Interviewer: How does a small protein grip a surface that mixes acidic loops with greasy strands? Charged groups need partners to replace water, while hydrocarbon needs a close-fitting cover. That is the problem posed by the THUMP domain of ribosomal RNA large subunit methyltransferase K/L from Pasteurella multocida.

The target: TQYRVLLWTRLASRILLPIVTCKVYSDLDLYSAVVGQNWLDYFDEKAHFMVDFNGTNREIRHTQFGAMRVKDGIVDYFERVGKPRPNVDKSQPDIRIHAYLNREELVISLDL

The starting minibinder: SAKARRARKRRSYRRILRQVQLREAAHPKERVRLADASDANGLNAVPVSISEIIAFLKFKISNL

Here is the predicted structure of the unmutated complex.
Amino acid sequence: TQYRVLLWTRLASRILLPIVTCKVYSDLDLYSAVVGQNWLDYFDEKAHFMVDFNGTNREIRHTQFGAMRVKDGIVDYFERVGKPRPNVDKSQPDIRIHAYLNREELVISLDL
Amino acid sequence: SAKARRARKRRSYRRILRQVQLREAAHPKERVRLADASDANGLNAVPVSISEIIAFLKFKISNL
Repeated sequence: TQYRVLLWTRLASRILLPIVTCKVYSDLDLYSAVVGQNWLDYFDEKAHFMVDFNGTNREIRHTQFGAMRVKDGIVDYFERVGKPRPNVDKSQPDIRIHAYLNREELVISLDL
Repeated sequence: SAKARRARKRRSYRRILRQVQLREAAHPKERVRLADASDANGLNAVPVSISEIIAFLKFKISNL
């Protein structure tokens, strides 16, 4: 097969693995979807993470606000499960999280 | 330090690999559309299998 060639071609691009798909009609919907995800499946509290949020809708009108709510949900998840808060680090993150909002559809992906 | 950062990143990617392997076992026919972040509407998305993502993760872990 040509899988090796296709893989090398894709290494020049970002690879987004979807982990959450939901509908968002409010910032509470956004927060609830994030805090409800089992983030320890992917990283522990010692990891540094960052959030890249793209897209807006009528309720989430600014990407900076969307990114903040995703960060809040992740941090609150760790607090809820009795773990220290993981560090947010835009310069040298261990884990990059990508959120894309198109109308009411939100997809949160791991940026591999 | 750079050594500590690489170790943390490798540890996280091993967790991710484990989760993707579980996802493959549960839904072996699943295909995922991979898109560049700059192509948010997916016009250039390429369908890939979960096993291809596993291969990529193993490659990435080896090179961290």

Designer: All structures and outcomes here are computed, and none is confirmed by experiment. Each variant is built on the current lead, the best design so far, and compared with it. Residues belong to the binder unless identified as the target's.

Interviewer: What does S12V+A40S+F56L do? S12 touches target I95, A40 has no stable partner, and F56 covers target I15 and L112.

Designer: The combination is predicted to be tolerated, without gain, so the start remains the current lead. V12 adds target F43, S40 reaches target Y100, and L56 moves to target V5 and T9. R11 loses its salt bridge to target D44, so gains and losses may cancel.

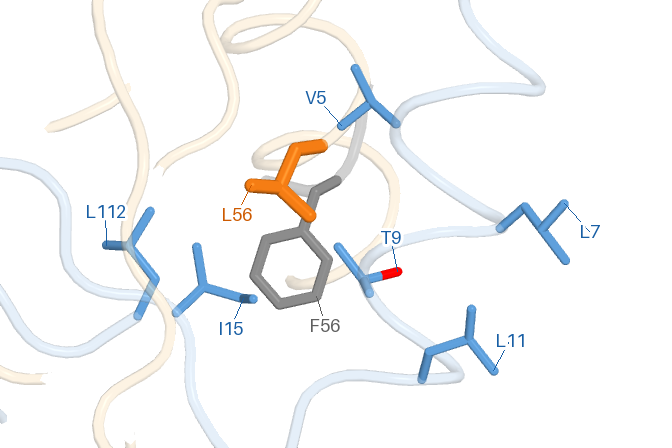
F56L near target V5, T9, I15 and L112, with the old side chain gray, the new one orange and target residues blue. Only one of the repeated predictions is pictured each time, with dashes for its possible hydrogen bonds; some don't hold up in repeat predictions, and the text doesn't count them.

Interviewer: R8 lies against target H48 and forms a salt bridge with target D94. What about R8W?

Designer: Predicted binding stays about the same. The tryptophan rests on target K46, while R5 takes up contact with target H48 and D94, possibly compensating.

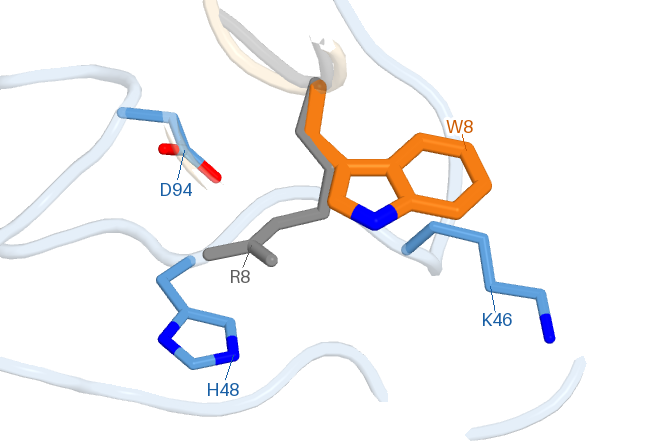
R8W with target K46, H48 and D94.

Interviewer: And F59K, where the phenylalanine has no lasting contact?

Designer: The calculation is indifferent, and the start stays. K59 sits near the like charge of target R10, which may offset a new backbone hydrogen bond between A35 and target R14.

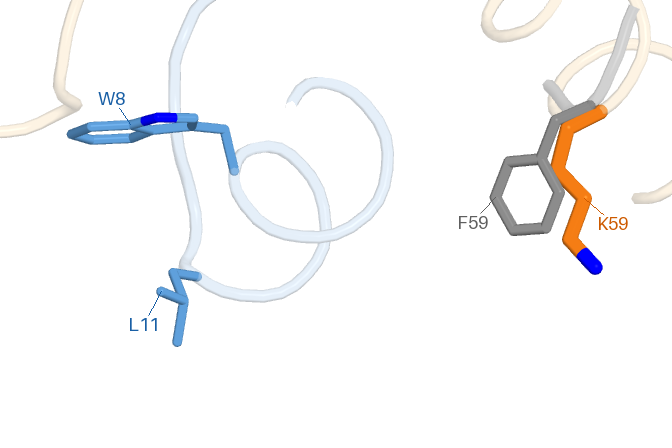
F59K with target W8 and L11.

Interviewer: How does A40W+F56A+L57W fare? A40 is free, F56 covers target I15 and L112, and L57 also meets that leucine.

Designer: It is expected to be a weaker binder. W40 reaches target R14, L16 and H98, and W57 adds target L17, but A56 touches only target W8. Losing the phenyl ring may outweigh the additions, though no substitution is isolated.

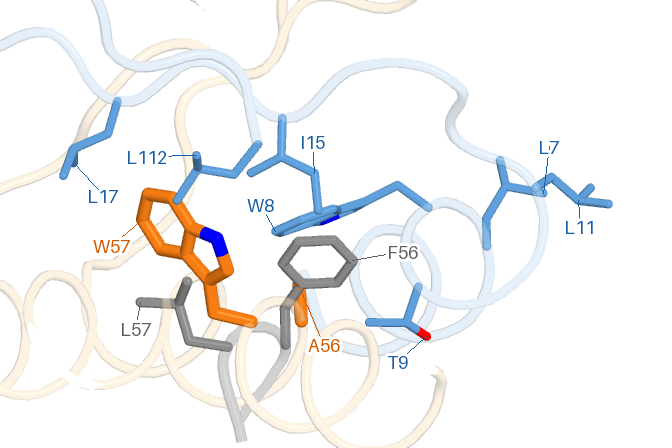
F56A+L57W with target W8, I15, L17 and L112.

Interviewer: L34, in the first strand, rests on target I15. What happens with L34V?

Designer: It is slightly favored by the calculation and becomes the current lead. Valine keeps target I15 and adds target L7, while A35 and A37 gain backbone hydrogen bonds to target R14 and A12. Beta-branched residues suit extended strands, which may help the pairing.

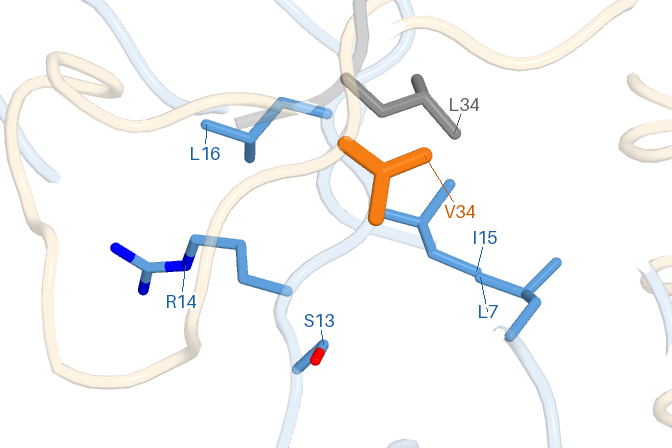
L34V with target L7, R14 and I15.

Interviewer: Consider K9M+D36A+F59R. K9 touches target D94, D36 grazes target R14, and F59 now leans on target W8.

Designer: This set is predicted to be advantageous, and all three carry forward. M9 stays on target D94, A36 makes only glancing contacts, and R59 has no regular partner. R5 gains hydrogen bonds to the target backbone at Q92 and P93, plus a salt bridge to target D94. That anchoring may explain the gain, but credit belongs to the set.

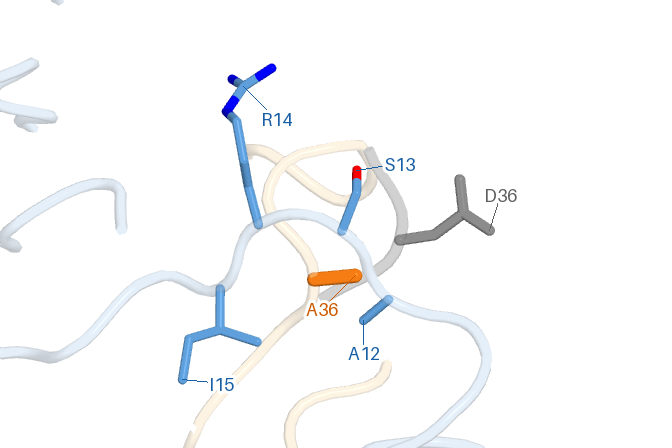
D36A with target A12, S13, R14 and I15.

Interviewer: R8 now hydrogen-bonds to target H48 as well as pairing with target D94. What does R8A do?

Designer: It is predicted to be tolerated, leaving the current lead unchanged. Alanine hardly reaches target D94, and R5 picks up target H48. The arginine at position 8 seems dispensable here.

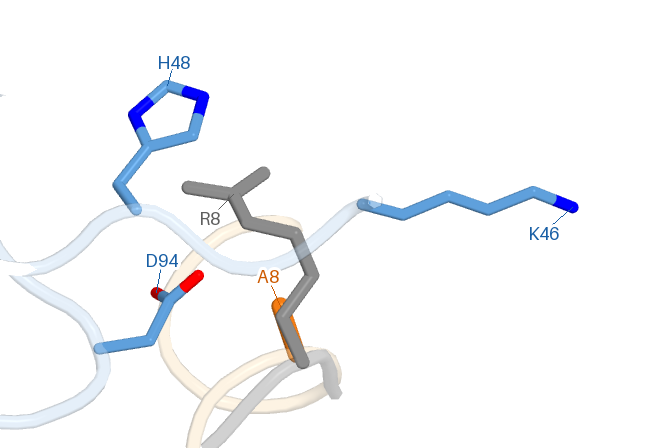
R8A with target K46, H48 and D94.

Interviewer: What about A35W+N41M? A35 pairs backbone to backbone with target L16, and N41 touches target Y100.

Designer: The calculation disfavors it. W35 keeps the pairing and leans on that leucine, but M41 leaves target Y100, and A37 loses its current backbone bond to target R14. Either substitution could be responsible.

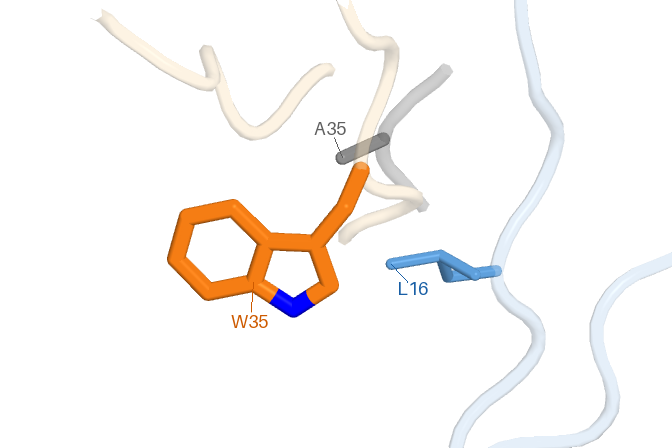
A35W with target L16.

Interviewer: And M9K+A37P? M9 touches target D94, while A37 makes that backbone bond and contacts target R14 and L16.

Designer: The pair is predicted to be damaging. Proline adds target D111 but loses the backbone bond, plausibly because it has no amide hydrogen. K9 still touches target D94, yet R5 loses its salt bridge and its bonds to the target backbone, so proline may not be the only cause.

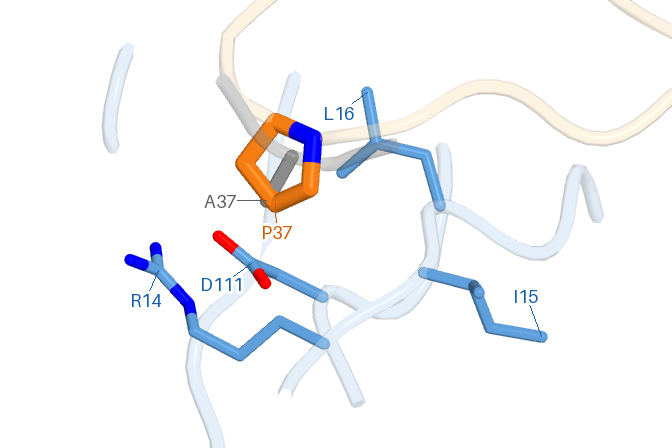
A37P with target R14, L16 and D111.

Interviewer: V20 only brushes target L17, and V34 sits on target I15. How does V20I+V34I compare?

Designer: It is expected to bind about equally well and is not kept. Both isoleucines reach target L17, while R5 loses its salt bridge. Extra hydrocarbon contact apparently brings no net benefit here.

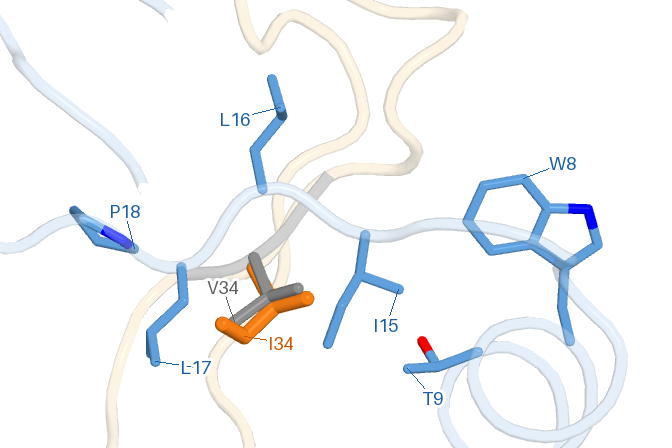
V34I with target I15 and L17.

Interviewer: What of K3A+G42L? Neither original residue holds a contact with the target.

Designer: This variant is expected to be a stronger binder and becomes the current lead. L42 extends from its loop onto target Y100 and V107, while A3 stays unengaged. Covering that hydrophobic patch is the likeliest reason, although the two substitutions are not separated.

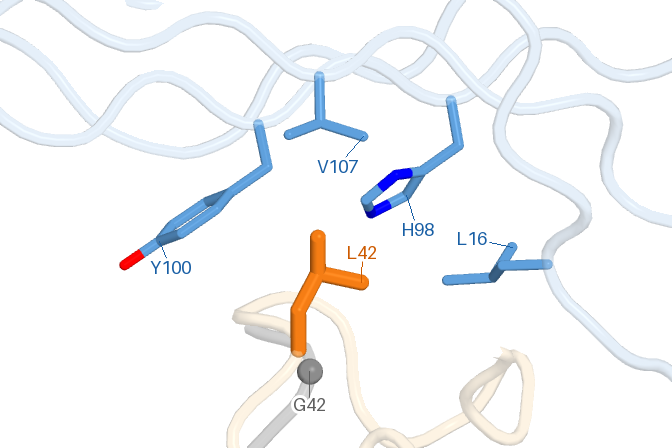
G42L with target Y100 and V107.

Interviewer: In the same loop, D39 skims target L16, and the A40 backbone hydrogen-bonds to target H98. What follows from D39W+A40N?

Designer: Weaker binding is predicted. The binder shifts, W39 meets target L11, and N40 merely grazes target Y100. The backbone bonds from A35 and A37 disappear, suggesting that the altered loop disrupts strand pairing.

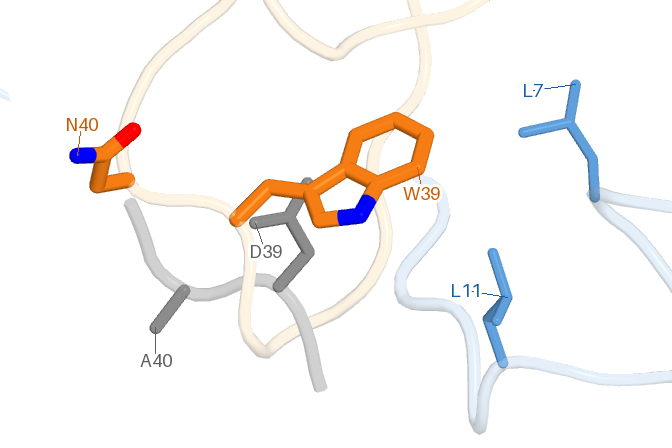
D39W+A40N with target L7 and L11, the old binder superimposed on the new pose.

Interviewer: And R8Y, replacing the arginine bonded to target H48 and D94?

Designer: It is strongly disfavored by the calculation. Tyrosine hydrogen-bonds to target D44 and the backbone of target A47, the binder moves, and R5 and M9 lose contacts. Since alanine and tryptophan are tolerated in earlier leads, neither lost charge nor bulk alone explains this. Tyrosine's own bonds may pull the helix into a poorer position.

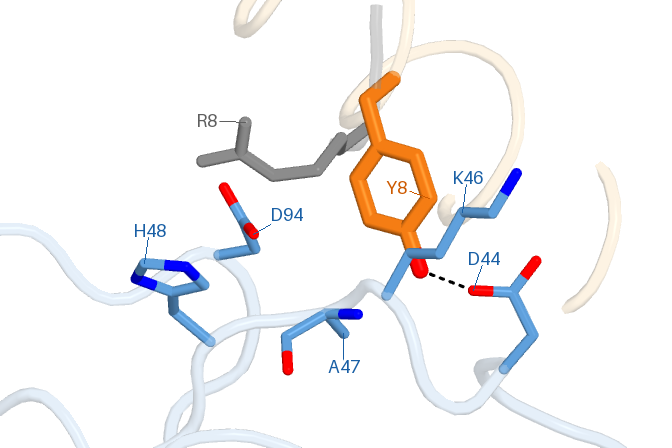
R8Y with target D44, A47, H48 and D94.

Interviewer: Take R15V+I16L+N41M. R15 pairs with target D44, bonds to the backbone of target L40, and lies on target Y42 and F43. I16 contacts target Y42, L110 and L112, and N41 touches target Y100.

Designer: This is expected to be a much weaker binder. The pose changes, V15 scarcely reaches target D44, and L16 loses target L112, while M41 touches target Y100 and N102. Removing the arginine's network is a plausible cause, but the other substitutions may contribute.

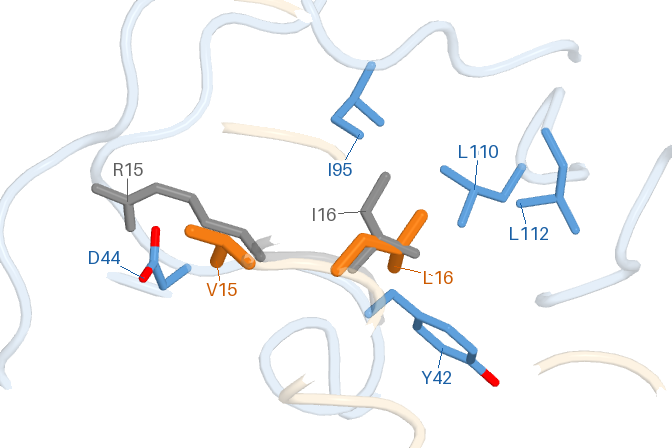
R15V+I16L with target Y42, D44, L110 and L112, the old binder superimposed on the new pose.

Interviewer: How about A40W+L42I+F56Y? A40 bonds to target H98, L42 covers target Y100 and V107, and F56 nestles among target W8, R14, I15 and L112.

Designer: Together they are predicted to be damaging. W40 lies on target L16 and Y100, I42 disengages, and Y56 bonds to the backbone of target L112 but leaves target W8 and R14. A35 and A37 lose their backbone bonds, so disturbed loop packing and pairing may be the cost.

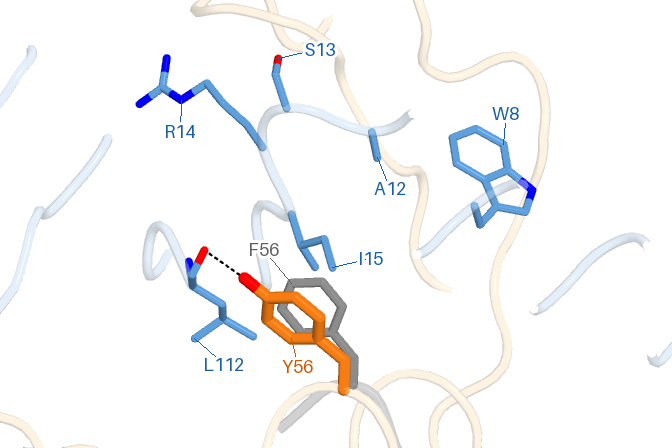
F56Y with target W8, R14, I15 and L112.

Interviewer: What does I16W+E52Y do? I16 sits against target Y42, L110 and L112, and E52 just brushes target W8.

Designer: The calculation disfavors it heavily. W16 keeps those partners, adds target I95 and bonds to the backbone of target Y42, while Y52 bonds to target L6 and T9. However, R5 loses target Q92 and S12 loses target I95. The large rings may gain contacts by unseating the first helix.

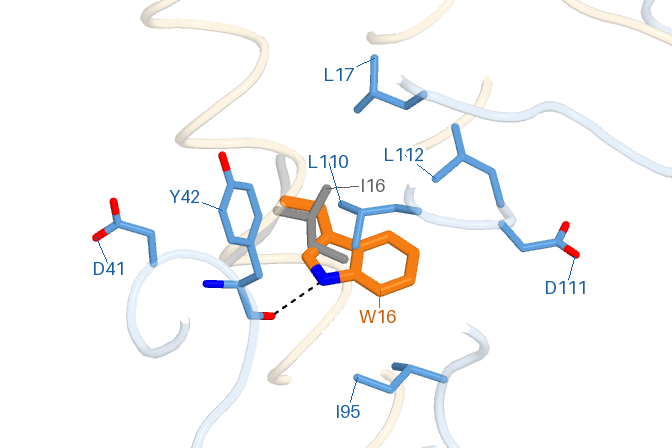
I16W with target Y42, I95, L110 and L112.

Interviewer: Which design ranks highest overall?

Designer: The one carrying K3A+K9M+L34V+D36A+G42L+F59R. It is expected to be a far stronger binder than the start, and its interface is predicted with confidence.

Its sequence: SAAARRARMRRSYRRILRQVQLREAAHPKERVRVAAASDANLLNAVPVSISEIIAFLKRKISNL

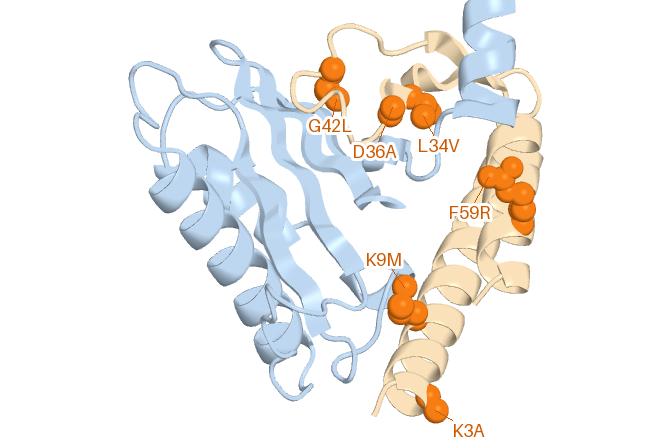
The final complex, with the target pale blue, the binder pale orange and side chains that differ from the start as orange spheres.

Interviewer: So what does this target want from a binder?

Designer: Along the first helix, the predictions favor arginines facing the acidic loops, R5 at target D94 and R15 at target D44. Y13 and a medium-sized aliphatic I16 cover the hydrophobic surface around target I95, L110 and L112, joined by F56 and L57 from the second helix.

They also favor valine at 34 and small residues at 35 and 37, whose backbones pair with target L16 and R14. In the loop, the preferred design keeps a small residue at 40 and places leucine at 42 over target Y100 and V107.

They argue against tyrosine at 8. With less certainty, because these substitutions come in combinations, they also disfavor losing R15, proline at 37, methionine at 41, and tryptophan at 16, 35, 39 or 40. Added contacts tend not to pay in these predictions when they displace the helix or cost the backbone pairing.